Interviewer: The target is a carboxypeptidase regulatory-like domain-containing protein, with this sequence: MVIVHPYITDTFVSYKGDTIITRLSLAVLLEDDYTGEEPVGYVEVMYREGNQKAIKNLSGYYTFTDMAAGNNTVSVRSKMYYSLELSVNPFLLDPKDPVLEILLKPLPSYPFPANATLVRGLLSNPDMNLTGNVNIKAIEPGIETISDNMGEFVLYFRDVKNKKITIELKKNGASKTVETNLDEGKTISLGKIAFP

The starting antibody Fv, numbered sequentially along each chain, is: VH: QVQLKQSGAELVRPGASVKLSCKASGYNFNRQSINWLKKRPGQGLEWIARISLKRDSVYYNENFKDKATLTAEKSSSNVYMQLSSLTSEDSAVYFCARFRLTDQNGALAVFPVWGTGTTVTVSS VL: DIVMTQSQKFMSTSGGDRVSITCKTSQNVLTQLAWFQQKPGQSPKLLIYSASYRHTGVSDRFTGSGSGTEFIFTISYAQSEDLADYFCHQYIATRLTFGAGTKLELK

Here is the predicted structure of the unmutated complex.
């Protein structure tokens, strides 16, 4: 694949023996929140209205061409990260910089390295609607995540010197705190936590 | 997570230049997109410019192209904005702020992290 | 630029009442609109993003609604700590723009 410069509108891609004229509409750059690098595993980036999967170039951009003006839905799905959707009008982006930078948050299922510093927990309530999408924050280092649909969460820490942390759980006015030690290079499991 | 600390207040003469700093802390500084914004009393915030540390690129609001210059010093985790040819219209509070796209609750959450603000007063 | 208009520059409350603040946009911003709170001498605080989603830790007294070109921010039961400047912001375009704000004051 020829590397396409993401900042030039009306750019064409030319292969030896062919000339293909395409217009870059949007370039999506995905970042893994744990590593700061490209996502692990397969990530599906879709332009819904055009039923088009992004073309990932050698520079790591997920590109779309010939998107329409107006409302366009871009979705990002994977087994390793929380899914997201966004609405974009490419014609309102700067044609010299049609880039969206998206940070992907690891799911509890993410393959952390064995020496990762982690805190895991499972929120419990007879009403499962109360345990999903709960905001979880390690207050002292300011590190946060949310619980998944099953009430599970993972907090991941890099370059954090705190030895004792306070974990705040919040949703819809309900709040709860849990204190724990942070064990560098190891996983601390809080087990089941009743919430609210 | 990124925390943003800004330099202290500035009192400057018309026609001078001033350089404002925004120190980011957190493990992902080089992956940040830092924006600068201007706030005057009775007016809305104005977006000045964005620096993408991952892409080593700066994008300016055209209205500020000849006024502001953004630079970064990765070794110290600092982003700088220089304002030139100051007039009374440049008297304002200037904020740096992180633009961040996250998961389903915050994939397009804008500016969840703001600097402390720097007041610039241009004397008459 | 997408012009963000908050027609109400000031609003008064005697406490406990419902307050609604409007934001109109000169172009369709879909749902890519946020609401911020700013108290004197403080940095802005994100309250609502994507028109209707509350940011982490924001009280459920704050709600947002609307799409396209007209948006409403509501405080269901105004309290003294809610006295602040409230402004809308669109992020659908690269050139980010903000409303001039609506100041909530004590009656």
């Amino acid at each position: 694949m020829v590397i396409v410069h993401p900042y030039i509108t009306d750019t064409f891609v030319s292969y030896k023996g062919d000339t293909i004229i395409t217009r870059l509409s949007l370039a999506v750059l995905l970042e893994d929140d744990y590593t700061g690098e490209e996502p692990v595993g397969y990530v599906e980036v879709m332009y819904r209205e055009g039923n088009q999967k992004a073309i990932k170039n050698l520079s790591g951009y997920y590109t779309f061409t010939d998107m329409a003006a107006g409302n366009n839905t871009v979705s990002v799905r994977s087994k390793m990260y929380y899914s997201l959707e966004l609405s974009v009008n490419p014609f309102l982006l700067d044609p010299k910089d049609p880039v969206l930078e998206i940070l992907l948050k690891p799911l509890p299922s993410y393959p952390f390295p064995a020496n990762a510093t982690l805190v895991r927990g499972l929120l419990s309530n007879p009403d499962m609607n109360l345990t999903g999408n709960v905001n979880i924050k390690a207050i002292e280092p300011g590190i946060e995540t949310i619980s998944d649909n099953m009430g599970e969460f993972v907090l991941y820490f890099r370059d954090v010197k705190n030895k004792k942390i306070t974990i705040e759980l919040k949703k819809n006015g309900a709040s709860k705190t849990v204190e724990t030690n942070l064990d560098e290079g190891k996983t601390i499991s809080l087990g089941k936590i009743a919430f609210p | 997570q990124v925390q943003l600390k800004q330099s202290g207040a500035e009192l400057v003469r018309p026609g001078a230049s001033v350089k404002l700093s925004c120190k980011a802390s957190g493990y992902n500084f080089n992956r940040q997109s830092i924006n600068w914004l201007k706030k005057r009393p009775g007016q809305g915030l104005e977006w000045i410019a964005r620096i993408s540390l991952k892409r080593d690129s700066v994008y300016y609001n055209e209205n500020f192209k000849d006024k502001a210059t953004l630079t970064a010093e990765k070794s110290s985790s600092n982003v700088y904005m220089q304002l030139s040819s100051l007039t009374s219209e440049d008297s304002a509070v200037y904020f740096c702020a992180r633009f961040r796209l996250t998961d389903q609750n915050g994939a397009l959450a804008v500016f969840p992290v703001w600097g402390t603000g720097t007041t610039v007063t241009v004397s008459s | 630029d997408i012009v963000m208009t908050q027609s109400q520059k000031f609003m008064s409350t005697s406490g406990g009442d419902r307050v609604s603040i409007t934001c109109k946009t000169s172009q369709n911003v879909l749902t890519q609109l946020a609401w911020f709170q700013q108290k004197p001498g403080q940095s802005p605080k994100l309250l609502i993003y994507s028109a209707s989603y509350r940011h982490t830790g924001v009280s459920d007294r704050f709600t947002g609604s609307g799409s396209g070109t007209e948006f409403i921010f509501t405080i269901s039961y105004a309290q003294s700590e809610d006295l602040a400047d409230y402004f809308c912001h669109q992020y659908i375009a690269t050139r980010l723009t903000f409303g001039a704000g609506t100041k909530l004051e004590l009656k």

Designer: Every structure and outcome here is predicted, and none is measured.

Interviewer: What does heavy-chain Arg31 to Glu do?

Designer: It gives a poorer predicted binder, so Arg stays. In CDR-H1, Arg31 rests against target Glu31 and Gly36, though near the target's positive Arg158. Glu instead puts negative charge beside target Glu31 and Asp33, which probably repel it. The pose shifts, and heavy-chain Tyr27 loses its hydrogen bond to the target's Asp33 backbone.

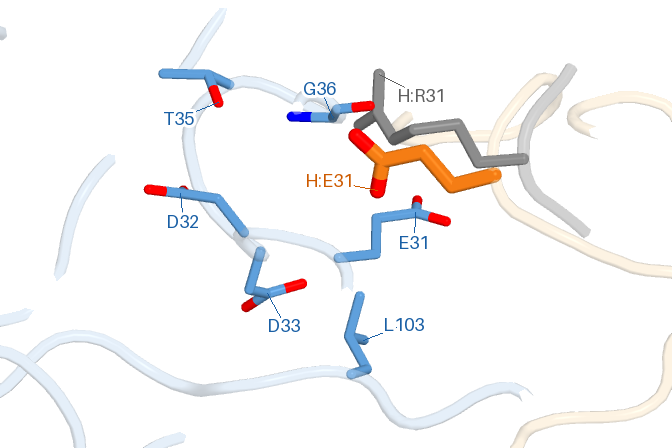
Heavy-chain Arg31 to Glu, with the old side chain gray, the new one orange, and target residues including Glu31, Asp33 and Gly36 blue. Here and below, any dashes link polar atoms that lie close in one sampled model; a bond that most other predictions lack is treated as absent in the text.

Interviewer: And light-chain Thr94 to Asn, in CDR-L3?

Designer: Predicted binding is about the same, and the baseline keeps Thr. Asn gives up a backbone-to-backbone hydrogen bond with target Leu92 but gains a bond to the target's Asp97 backbone, apparently an even trade.

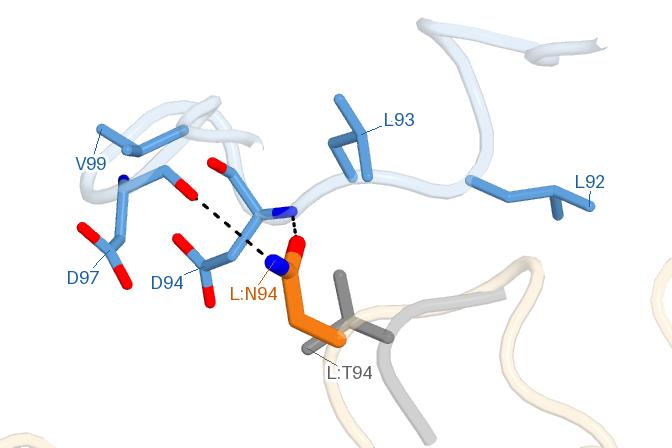
Light-chain Thr94 to Asn, beside target Leu92, Leu93, Asp94 and Asp97.

Interviewer: What about heavy-chain Arg55 to Lys together with heavy-chain Gln104 to Arg?

Designer: This candidate is a far better predicted binder and becomes the baseline. In CDR-H2, Lys55 retains Arg's contact with target Tyr61 and salt bridge to Asp97, but lets go of Tyr7, Leu29, Val99 and Glu101. In CDR-H3, Gln104 only grazes target Ile146, whereas Arg104 forms a salt bridge with target Glu144. That pairing may help, but the pose also shifts, and neither substitution can be credited alone.

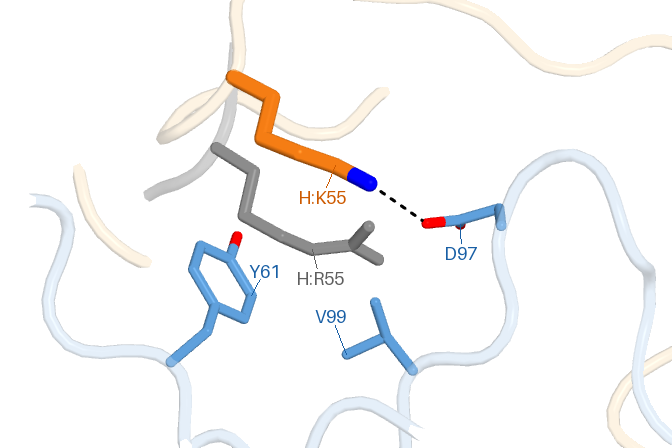
Heavy-chain Arg55 to Lys near target Tyr61, Asp97 and Val99, with the old binder laid onto the new pose.

Interviewer: How does light-chain Leu30 to Met fare?

Designer: It is a comparable predicted binder, so Leu remains. Both hydrophobic side chains reach from CDR-L1 to target Asn71, and Met also meets Ser87. Elsewhere, heavy-chain Arg98 loses its salt bridge to target Glu101.

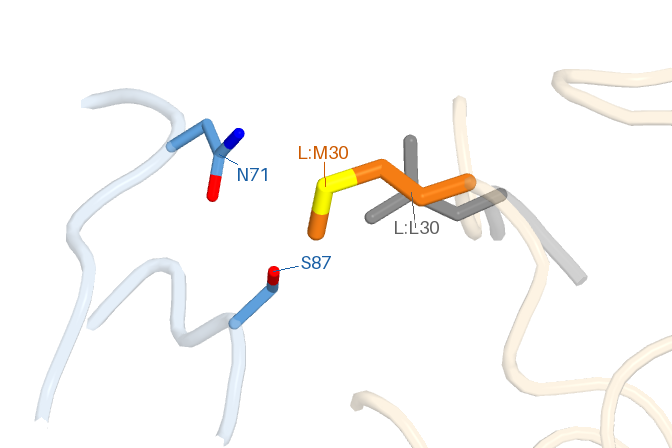
Light-chain Leu30 to Met, beside target Asn71 and Ser87.

Interviewer: What happens with heavy-chain Arg31 to Pro?

Designer: The result is a poorer predicted binder, which is set aside. In this baseline, Arg31 hydrogen-bonds to the target's Leu30 backbone and lies against its Glu37 and Glu38. Pro holds no lasting contact, and the pose shifts. Together with the Glu result, this suggests the acidic patch prefers a long, positive hydrogen-bond donor.

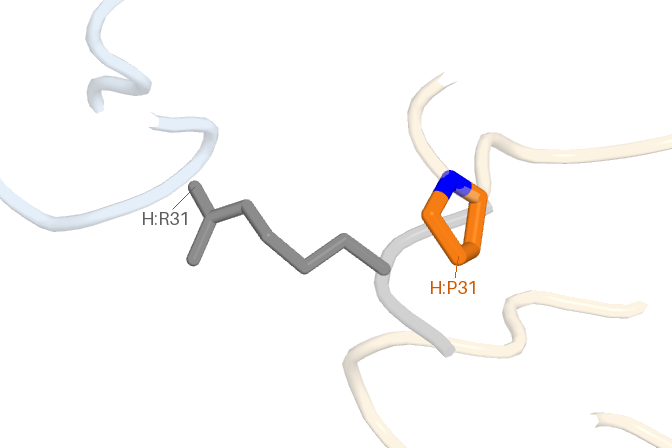
Heavy-chain Arg31 to Pro, with the old binder laid onto the new pose and no target residue near enough to draw.

Interviewer: And heavy-chain Ser52 to Phe, in CDR-H2?

Designer: That makes a far poorer predicted binder, and Ser stays. Ser just brushes target Tyr61, while Phe contacts target Leu93 and Asp94 with the antibody in a different pose. I infer that the baseline arrangement has no room for the ring.

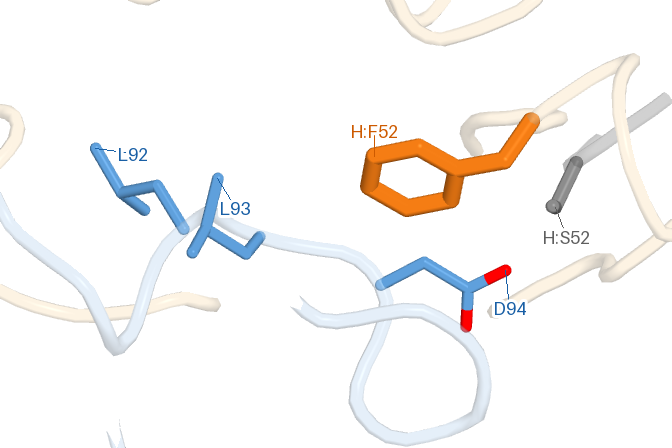
Heavy-chain Ser52 to Phe near target Leu92, Leu93 and Asp94, with the old binder laid onto the new pose.

Interviewer: In the same loop, what about heavy-chain Lys54 to Pro?

Designer: It is a poorer predicted binder and is dropped. Lys lies along target Leu29, Ser59 and Tyr61 and hydrogen-bonds to the Ser59 backbone. Pro keeps only the Tyr61 contact, probably because it is short and cannot donate a hydrogen bond.

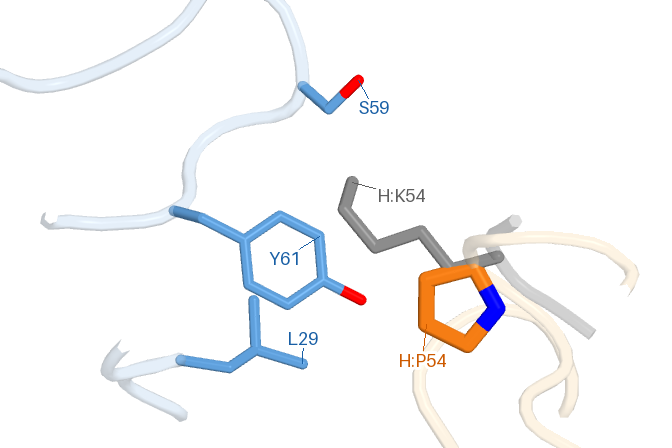
Heavy-chain Lys54 to Pro, beside target Leu29, Ser59 and Tyr61.

Interviewer: What comes of light-chain Ala93 to Tyr?

Designer: A far poorer predicted binder, so the baseline holds. This CDR-L3 Ala sits against target Leu92, a helix residue that Tyr hardly reaches in the shifted pose. A methyl group seems to fit where an aromatic ring cannot.

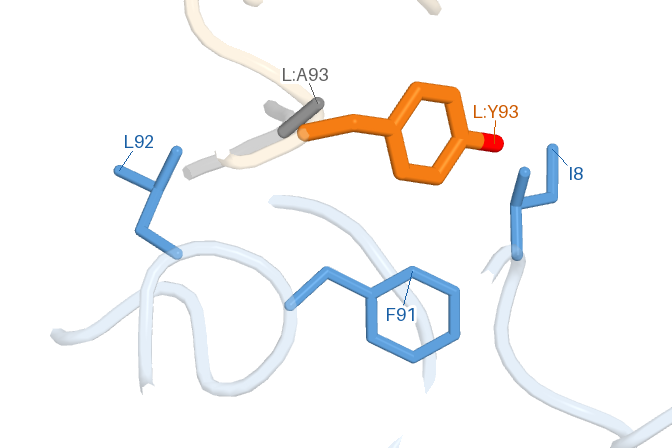
Light-chain Ala93 to Tyr near target Ile8, Phe91 and Leu92, with the old binder laid onto the new pose.

Interviewer: And next door, light-chain Ile92 to Val?

Designer: Predicted binding hardly changes, and Ile is retained. Both branched hydrophobic side chains contact target Leu92, so Ile's extra carbon looks dispensable.

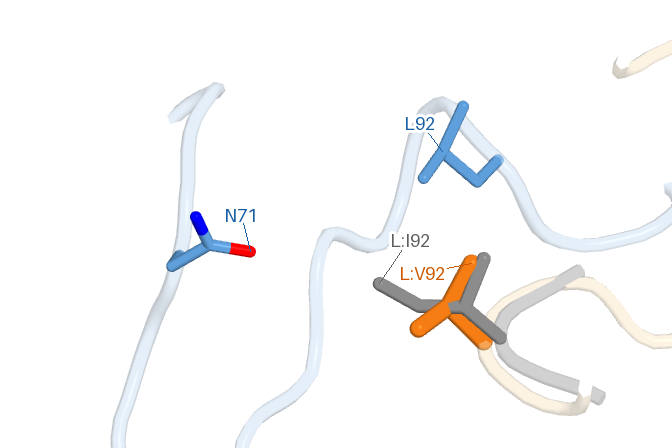
Light-chain Ile92 to Val, beside target Asn71 and Leu92.

Interviewer: How about heavy-chain Arg50 to Phe?

Designer: This candidate is a far poorer predicted binder and goes no further. Arg50, in CDR-H2, forms a salt bridge with target Asp97, while uncharged Phe merely skims target Asp97 and Glu101. Heavy-chain Arg98 and Leu101 also lose their bonds to target Glu101. The positive charge probably anchors this region.

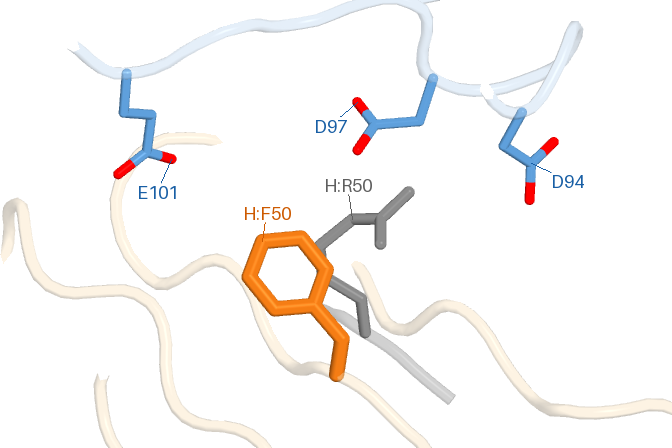
Heavy-chain Arg50 to Phe, beside target Asp94, Asp97 and Glu101.

Interviewer: What if heavy-chain Arg31 to Ser comes with heavy-chain Arg104 to Lys?

Designer: Together they give a far poorer predicted binder, so both arginines stay. Ser31 trades Arg's contacts with target Leu30, Glu37 and Glu38 for a hydrogen bond to target Glu31 and contact with Gly36. Lys104, although still positive, loses the salt bridge to target Glu144. Heavy-chain Arg98 loses its bridges too. Either substitution, or both, could be responsible.

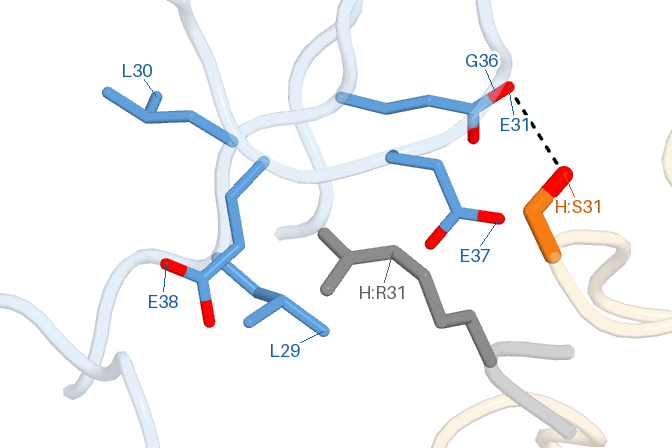
Heavy-chain Arg31 to Ser, beside target Leu30, Glu31, Gly36, Glu37 and Glu38.

Interviewer: And heavy-chain Asp103 to Asn, in CDR-H3?

Designer: That yields a better predicted binder, the new baseline. Asn keeps Asp's contact with target Leu84, adds a hydrogen bond to the target's Ser83 backbone, and bonds through its own backbone to target Lys105. An amide can donate a hydrogen bond where a carboxylate cannot, which may explain the gain.

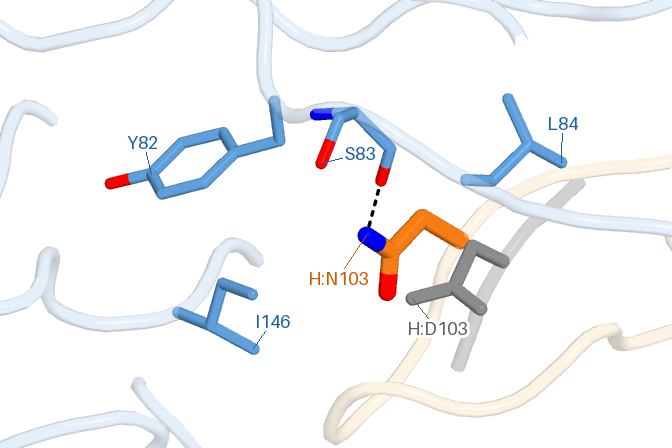
Heavy-chain Asp103 to Asn, beside target Tyr82, Ser83 and Leu84.

Interviewer: What about heavy-chain Lys55 to Tyr plus heavy-chain Arg98 to Thr?

Designer: The pair makes a far poorer predicted binder and is discarded. Tyr55 still touches target Tyr61 and hydrogen-bonds to Ser59, but the bridge to Asp97 is gone. In CDR-H3, Arg98 bridges target Glu31 and Glu101, whereas Thr makes no stable contact. Lost charge pairing is the likely cause, though each position's share is unknown.

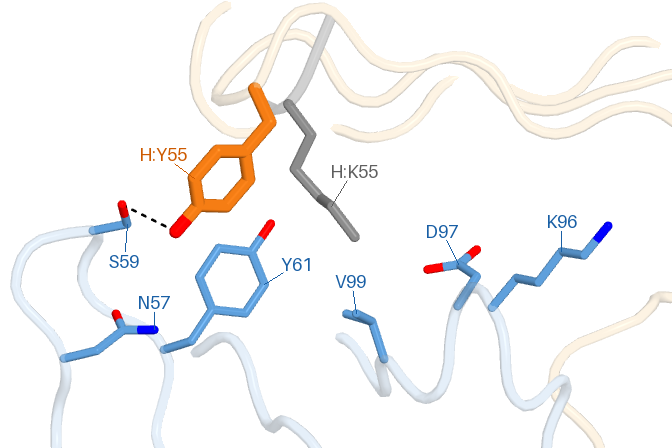
Heavy-chain Lys55 to Tyr, beside target Ser59, Tyr61 and Asp97.

Interviewer: How do heavy-chain Asn105 to Leu and light-chain Leu30 to Phe do together?

Designer: Predicted binding stays about level, and neither is adopted. Leu105, in CDR-H3, keeps the contact with target Asn135 and adds Ile146. Phe30 settles against target Asn71 and Ser87, which the baseline's Leu only grazes. The added contacts bring no clear benefit, and they do not show why.

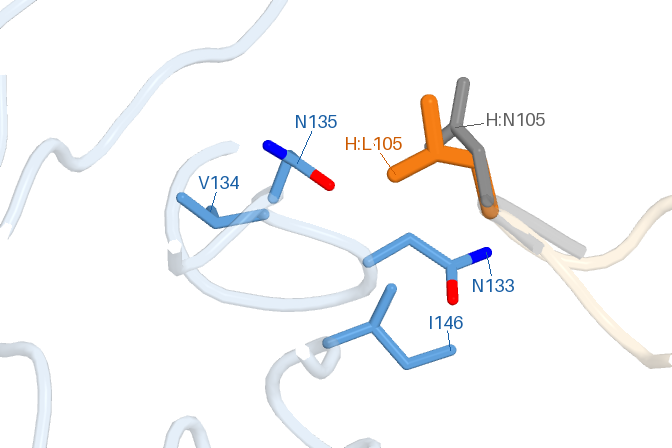
Heavy-chain Asn105 to Leu, beside target Asn135 and Ile146.

Interviewer: And heavy-chain Asn105 to Gly?

Designer: It is a better predicted binder and takes over as the baseline. Asn leans on target Asn135, while Gly hydrogen-bonds to it through the backbone. Light-chain Gln32, Tyr49 and Gly57 gain hydrogen bonds to target Ser87, Asn135 and Glu168, respectively, although some bonds elsewhere are lost. Gly's small size and flexibility may let the surfaces settle closer.

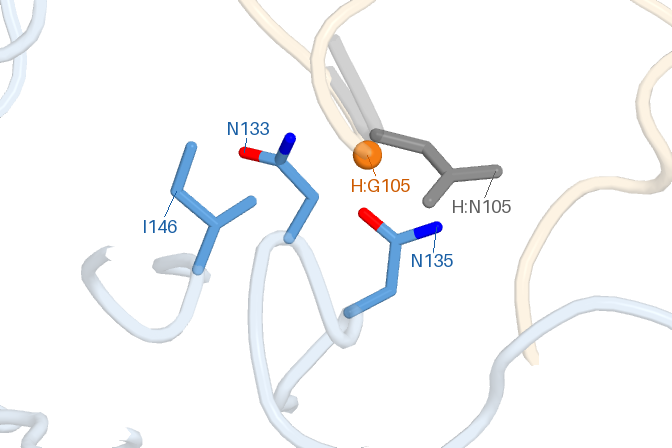
Heavy-chain Asn105 to Gly, beside target Asn133, Asn135 and Ile146.

Interviewer: Which design is best overall?

Designer: The one carrying heavy-chain Arg55 to Lys, Asp103 to Asn, Gln104 to Arg and Asn105 to Gly. It is a far better predicted binder than the start, with a confidently modelled interface. Its sequence is: VH: QVQLKQSGAELVRPGASVKLSCKASGYNFNRQSINWLKKRPGQGLEWIARISLKKDSVYYNENFKDKATLTAEKSSSNVYMQLSSLTSEDSAVYFCARFRLTNRGGALAVFPVWGTGTTVTVSS VL: DIVMTQSQKFMSTSGGDRVSITCKTSQNVLTQLAWFQQKPGQSPKLLIYSASYRHTGVSDRFTGSGSGTEFIFTISYAQSEDLADYFCHQYIATRLTFGAGTKLELK

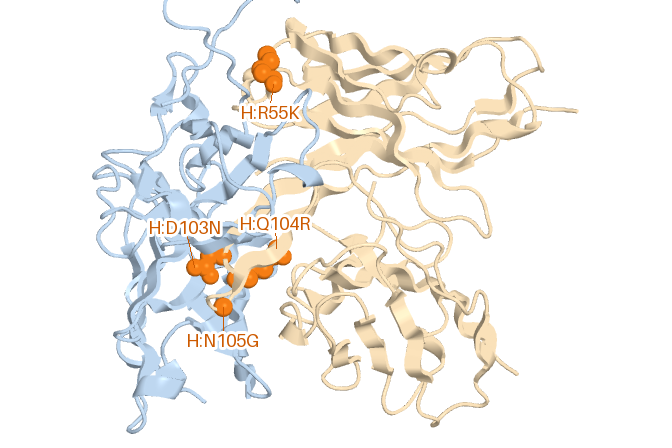
The whole final complex, with the target pale blue, the binder pale orange, and side chains that differ from the start as orange spheres.

Interviewer: What does this target want from a binder?

Designer: The predictions favor positive heavy-chain side chains facing its acidic residues: Arg50 and Lys55 at target Asp97, Arg98 at target Glu31 and Glu101, Arg104 at target Glu144, and Arg31 beside target Glu37 and Glu38. The evidence for positions 55, 98 and 104 comes only from paired substitutions. Heavy-chain Lys54 supplies reach and a hydrogen bond.

In CDR-H3, where Leu101 pairs its backbone with the target strand at Glu101 and Leu103, they favor an amide at 103 and Gly at 105. Against target Leu92, they favor modest hydrophobic side chains: Ile or Val at light-chain 92 and Ala at 93. Light-chain 30 and 94 tolerate the substitutions tried.

They disfavor aromatic rings at heavy-chain 50 and 52 or light-chain 93, Pro at heavy-chain 31 or 54, and negative charge at heavy-chain 31.